The target is a GatB/YqeY domain-containing protein from Actinomycetes.

Target sequence: MPVRQALRDDLKKALKERDKTATATIRSALAAIANAEAVPVPDDSQALPLGTVGLSSDVERRALDPEDVREILRAEAAERRTALAEYQRAGQQAMAERMRAELQVLARYVEPEEGRPS

Starting binder sequence: PSIDEYVAMLLKAVYYKDKERAVNIIWSQSIEDLKELKERFEAMGMHGVAGVIEEAIKVKKMEEADN

In silico complex, binder last:
């Protein structure tokens, strides 16, 4: 859908601009989406983060709607918010700055966190 | 490292659930090597990993078309 294509287009721009943080972040986001798309519906068996058991070829794709893609990207952002808090607590300023920059990149593609009352 | 060594490295990263390392291994490869890696992982039934490899191939081909 549009978000996934926007990620690919923006990766190309990030590479031309030599923006290493945006490049790494967008590559990670695309990987998360591609992995979720290829995973059969799990039933509590062990699922690998980047692989699953299935038939050959890439035929068994889960159709991802735009909200599925946004949810995946929100999870990517949540991981980075957790890491940011840990780096700040540990006084690791360079890594905290990296996490903030990656979060800014991901924010381009996710709606603000107000889709739910809570 | 040879293609067999990259297969082993990627399998290890997947086994230990090291997403960052797996992504780094995949994106560091040439398109030619990625095509072989994809075939190897498809043959092992690891379709999630193969999907990530295919995404990397797709993006790298876009980069070549622009350059």
């Amino acid at each position: 859908m549009p978000v996934r294509q926007a990620l690919r287009d923006d990766l190309k721009k990030a590479l031309k601009e030599r923006d290493k943080t945006a490049t790494a972040t967008i590559r990670s986001a695309l990987a998360a989406i591609a992995n979720a798309e290829a995973v059969p519906v799990p039933d509590d068996s062990q699922a690998l983060p980047l692989g699953t058991v299935g038939l050959s070829s890439d035929v068994e794709r889960r159709a991802l709607d735009p909200e599925d893609v946004r949810e995946i990207l929100r999870a990517e952002a949540a991981e980075r918010r957790t890491a940011l808090a840990e780096y700040q607590r540990a006084g690791q300023q360079a890594m905290a700055e990296r996490m903030r920059a990656e979060l800014q990149v991901l924010a381009r593609y996710v709606e603000p966190e107000e889709g739910r009352p809570s | 490292p040879s293609i067999d060594e990259y297969v082993a490295m990627l399998l290890k990263a997947v086994y230990y659930k090291d997403k960052e390392r797996a992504v780094n291994i995949i994106w560091s490869q040439s398109i030619e090597d990625l095509k072989e890696l994809k075939e190897r992982f498809e043959a092992m039934g690891m379709h999630g990993v193969a999907g990530v490899i295919e995404e990397a191939i797709k993006v790298k081909k876009m980069e070549e078309a622009d350059n």

The structures and binding effects described here may be plausible, but all are computed and none has been measured.

## Design 1: K19->I and E55->I

The binder mutations K19->I and E55->I are strongly disfavored by the calculation. In the starting design, binder K19 on helix 2 lies against target P49 and forms salt bridges with target E76 and E79. Binder E55 on helix 4 pairs with target R4 and R8 while resting against L30 and A34. Isoleucine cannot replace either charge, which may be why the variant has no reliably modelled binding mode. The starting design remains the incumbent.

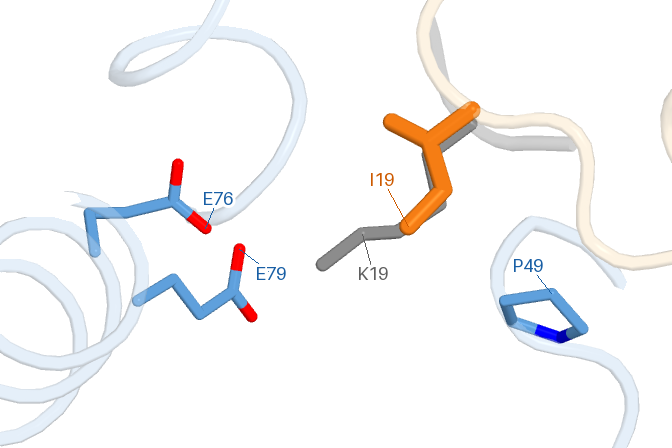
K19->I is overlaid on the earlier pose near target P49, E76 and E79, with the old side chain gray, the new one orange and target residues blue. Only one of the repeated predictions is pictured each time, with dashes for its possible hydrogen bonds; the text goes by what most predictions agree on, which may be fewer bonds.

## Design 2: E55->W and K58->R

With E55->W and K58->R on helix 4, predicted affinity decreases sharply. Tryptophan puts a bulky, neutral ring where glutamate met the target's R4 and R8. Binder K58 already sits close to the like charge of target R8, and arginine would preserve that repulsion. The complex cannot be modelled with confidence, and both mutations are dropped.

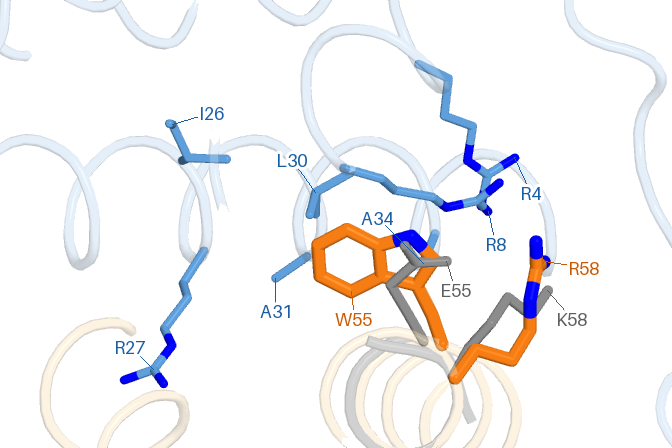
E55->W and K58->R are superimposed on the earlier pose, with target R4, R8, L30 and A34 among the residues shown.

## Design 3: E55->L and D66->E

Combining E55->L with D66->E is predicted to impair binding severely. Binder D66, at the end of helix 4, forms salt bridges with target K12 and K16, and glutamate keeps its charge. Leucine at 55 gives up the charge facing the target's arginines, making it the likelier cause, though there is no dependable structure to check. The incumbent stays.

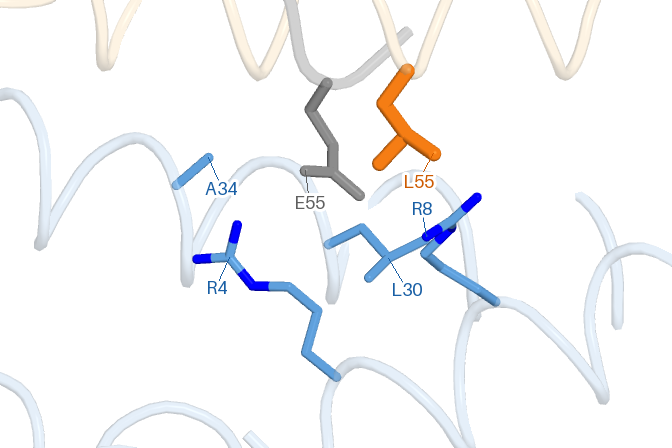
E55->L is shown with target R4, R8, L30 and A34.

## Design 4: L11->R and V52->I

The binder mutations L11->R and V52->I are predicted to improve binding. Position 11, on helix 1, makes no consistent contact with the target before or after. On helix 4, I52 sits against target A31 and N35, just as valine did, and its extra carbon may fill that space better. However, the binder also settles into a different position, so neither mutation can take sole credit. This design becomes the incumbent.

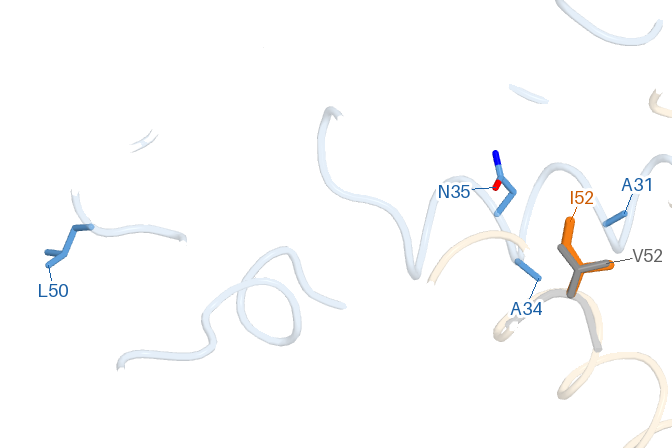
V52->I is shown with target A31, A34, N35 and L50.

## Design 5: K19->E, E20->L, E55->P and E63->D

Together, K19->E, E20->L, E55->P and E63->D are predicted to be highly deleterious. Reversing the charge at binder position 19 sets an acid against target E76 and E79, while leucine at 20 forfeits a salt bridge with target R98. Proline at 55 removes the partner of target R4 and R8 and probably distorts helix 4. Binder E63 only grazes target K12 and L15, so shortening it may matter less. No credible complex emerges, and nothing is kept.

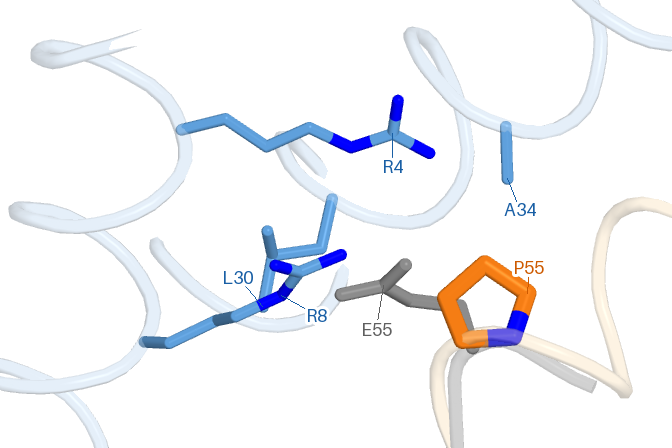
E55->P is placed on the earlier pose beside target R4, R8, L30 and A34.

## Design 6: Q29->N, G51->A, K58->N and E63->A

Predicted affinity increases with Q29->N, G51->A, K58->N and E63->A. Binder G51 hardly reaches target A34, whereas alanine makes proper contact and generally suits a helix better. N58 has no persistent target contact, but it removes the positive charge next to target R8. A63 only brushes target K12, and loop position 29 stays out of contact. Better packing and less repulsion are both reasonable explanations, and the whole set passes into the new incumbent.

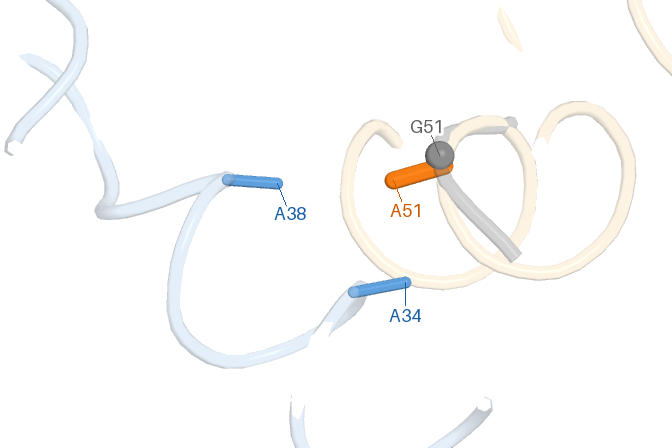
G51->A is shown with target A34 and A38.

## Design 7: V23->S, I52->F, E55->D and D66->E

The set V23->S, I52->F, E55->D and D66->E is predicted to destabilize the complex greatly. Serine replaces the nonpolar binder side chain resting on target R27, and phenylalanine may crowd target A31 and N35. Aspartate at 55 keeps the charge but may be too short to reach target R4 and R8 properly. Binder D66 has only a marginal contact with target K12 to lose. With no trustworthy structure, the causes cannot be separated, and the incumbent stands.

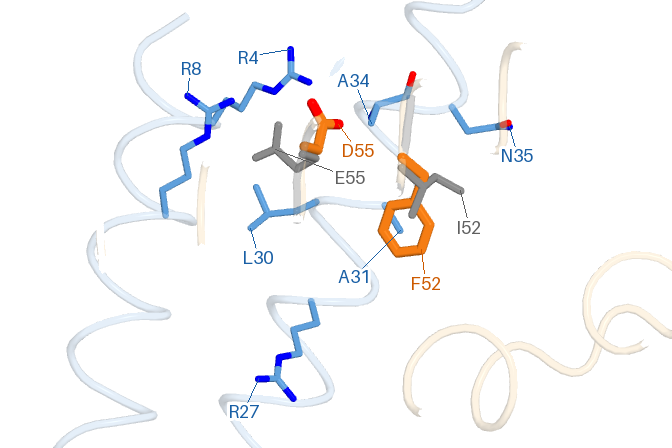
I52->F and E55->D are overlaid on the earlier pose near target R4, R8, A31 and N35.

## Design 8: E55->L and V59->I

The calculation strongly disfavors E55->L with V59->I. Binder V59 nestles against target R8 and L11, and isoleucine is a modest enlargement there. Leucine at 55 again removes the salt bridges to target R4 and R8, and again the binder cannot be placed reliably. The recurrence with a different companion points toward a need for glutamate, although position 55 is never changed alone. Both mutations are discarded.

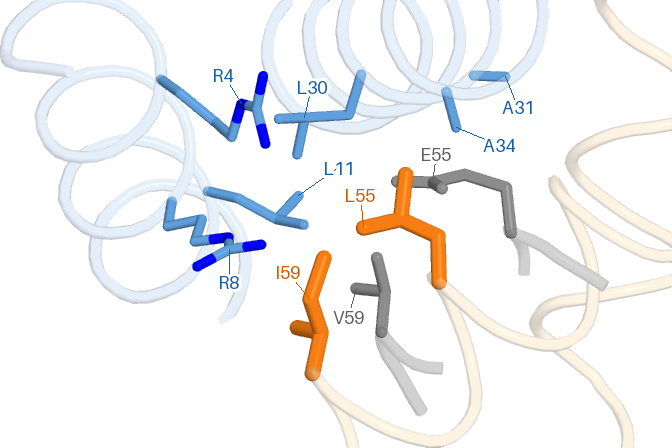
E55->L and V59->I are shown with target R4, R8, L11 and L30.

## Design 9: A63->Q

On its own, A63->Q is predicted to be neutral. Binder A63 skims target K12, while the longer glutamine extends toward target R8, L11, K12 and L15, and the binder moves on the surface. All these contacts are glancing, which suggests that added reach is worth little without close packing. The incumbent keeps alanine.

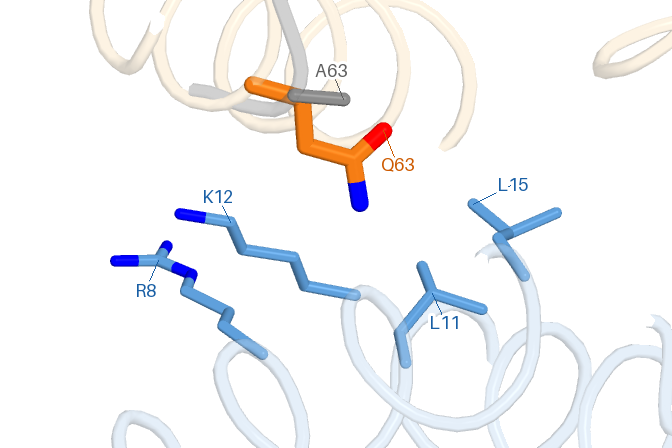
A63->Q is shown with target R8, L11, K12 and L15.

## Design 10: W27->Y

The single mutation W27->Y, on helix 2, is predicted to stabilize the complex. Binder W27 lies against target L11 and R27, while the smaller tyrosine retains only R27. Binder V59 also loses its contact with target R8. An aromatic ring is a natural partner for arginine, but both residues offer one, and the contacts do not explain the gain. Y27 joins the incumbent.

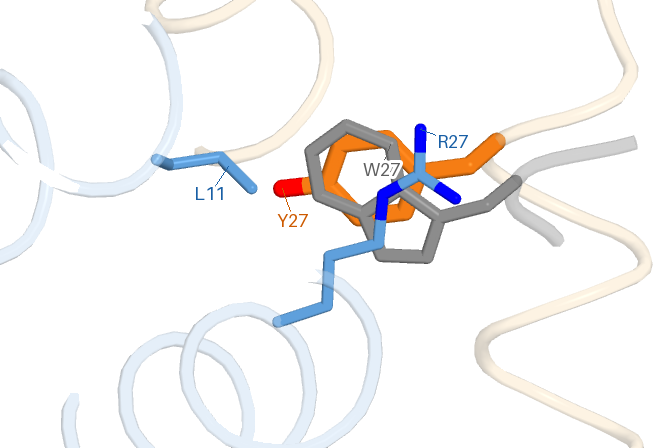
W27->Y is shown with target L11 and R27.

## Design 11: A51->Y and A63->I

With A51->Y and A63->I, predicted affinity increases markedly. Where binder A51 met only target A34, tyrosine spreads across A34, E37, A38 and R61 and hydrogen-bonds to the backbone of target V59. Its ring can cover the small alanines, while its hydroxyl suits the polar loop backbone.

Farther along helix 4, I63 turns a faint contact with target K12 into a firm one, and binder M62 now meets that lysine too. Y51 looks like the larger contributor, but the mutations are not tested separately. Both are carried forward.

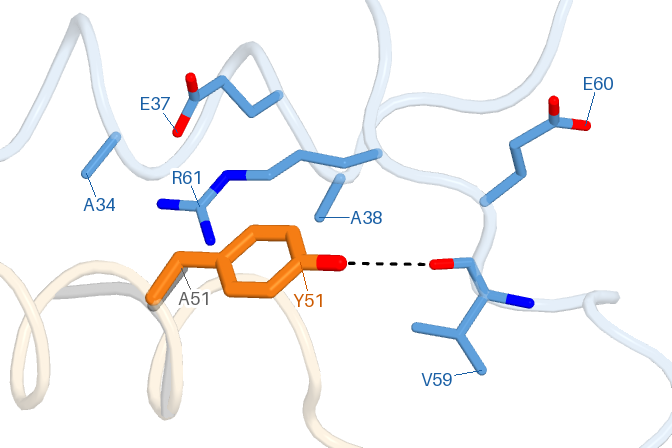
A51->Y is shown with target A34, E37, A38, V59 and R61.

## Design 12: H47->Y and V59->M

The binder mutations H47->Y and V59->M are predicted to impair binding drastically. In the incumbent, binder H47 leans on V59 of the target's loop, and the binder's own V59 sits against target L11. Both replacements are longer and could overfill these sites, but the modelled complex is too uncertain to confirm it. Neither is retained.

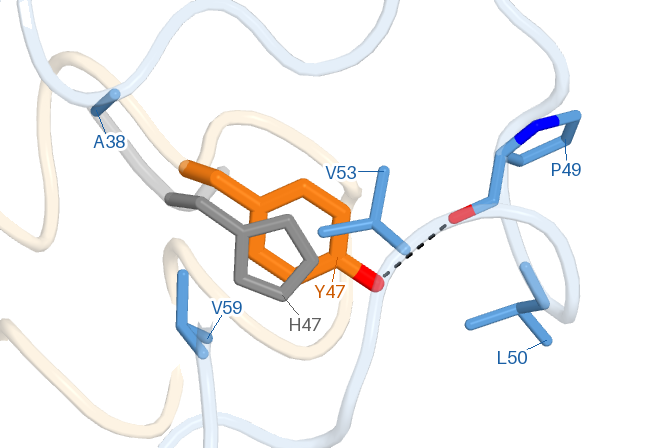
H47->Y is shown with target A38, P49, L50, V53 and V59.

## Design 13: I52->E

Taken alone, I52->E is disfavored by the calculation. Glutamate keeps the contacts with target A31 and N35 and adds a hydrogen bond to N35. Elsewhere, binder E55 gains contact with target A34, while binder H47 loses target V59. The likely lesson is that a hydrogen bond does not repay the cost of tucking a charge into a site suited to a nonpolar side chain. The incumbent keeps isoleucine.

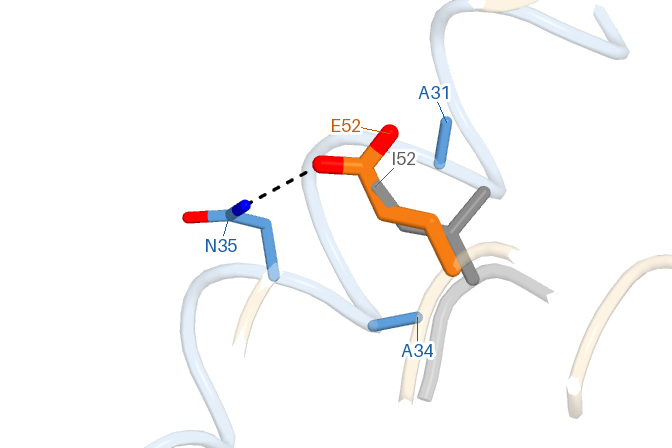
I52->E is shown with target A31, A34 and N35.

## Design 14: I52->F and E54->Q

Pairing I52->F with E54->Q is predicted to be very deleterious. Phenylalanine again brings a large ring to target A31 and N35, and glutamine removes the charge behind binder E54's salt bridge with target R61. Either could explain why no convincing binding mode is found. The incumbent is unchanged.

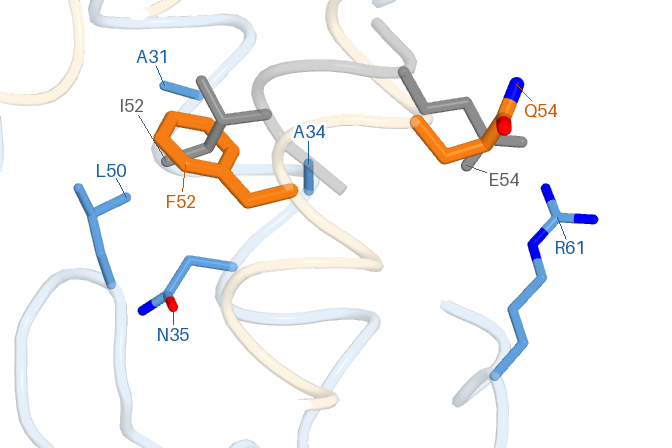
I52->F and E54->Q are shown with target A31, N35 and R61.

## Design 15: I52->A and D66->W

Predicted affinity decreases steeply with I52->A and D66->W. Binder A52 still touches target A31 but no longer reaches N35. W66 lies against target K12 and K16, at the price of aspartate's salt bridge with K12. Binder M62 and I63 both lose K12 as well, with I63 now meeting target L15. An underfilled site at 52 and disruption around the lysine may both contribute, and the mutations are rejected.

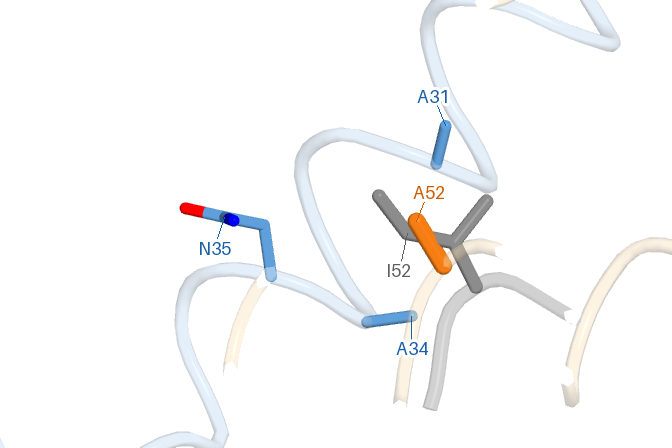
I52->A is shown with target A31, A34 and N35.

## Design 16: Y51->G and I63->L

Y51->G together with I63->L is predicted to destabilize the complex. Glycine gives up tyrosine's broad coverage and its hydrogen bond to the target backbone, leaving faint contacts with target A34 and A38. L63 keeps target K12 and adds L15. The binder also repositions, separating its H47, E54 and M62 from target V59, R61 and K12, respectively. This supports, without proving, an anchoring role for Y51, and the incumbent holds.

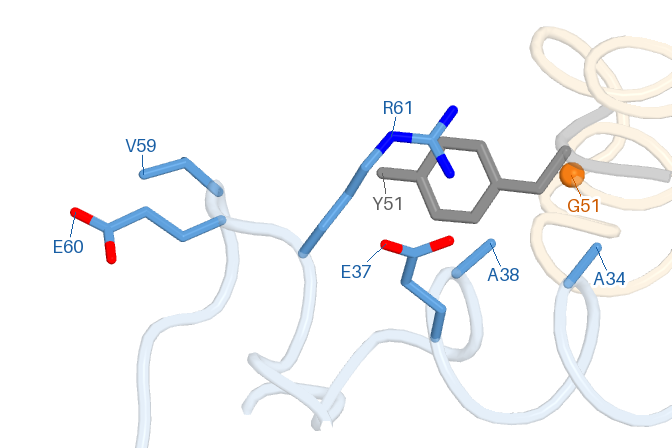
Y51->G is shown with target A34, E37, A38, V59 and R61.

## What the predictions favor

Design 11 is the best overall, with a confidently modelled interface and far better predicted binding than the start. It carries L11->R, W27->Y, Q29->N, G51->Y, V52->I, K58->N and E63->I.

Final binder sequence: PSIDEYVAMLRKAVYYKDKERAVNIIYSNSIEDLKELKERFEAMGMHGVAYIIEEAINVKKMIEADN

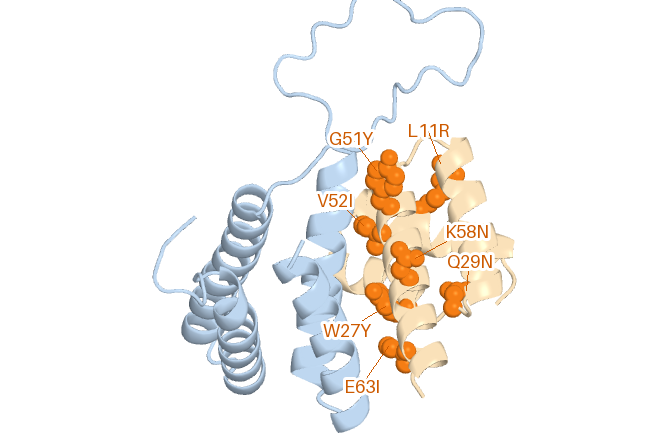
The final complex is shown with the target pale blue, the binder pale orange and side chains that differ from the start as orange spheres.

Binder helix 4 carries most of the interface. The predictions favor glutamate at 55, facing target R4 and R8, a tyrosine at 51 that spans from target A34 to the loop around V59, and a medium-sized nonpolar residue such as isoleucine at 52. Binder H47 and V59 supply further packing, while M62 and I63 gather around target K12. On helix 2, V23 and Y27 meet target R27, with tyrosine preferred to tryptophan.

The favored design also matches charges, pairing binder K19 with target E76 and E79, E20 with R98, E54 with R61, and D66 with K12, and leaving position 58 neutral near target R8.

The calculations argue against replacing E55, even with aspartate, against an acid, a large ring or alanine at 52, and against enlarging 47 and 59 together. Apart from the acid at 52, these warnings come from combined mutations, so they are less certain for any individual position.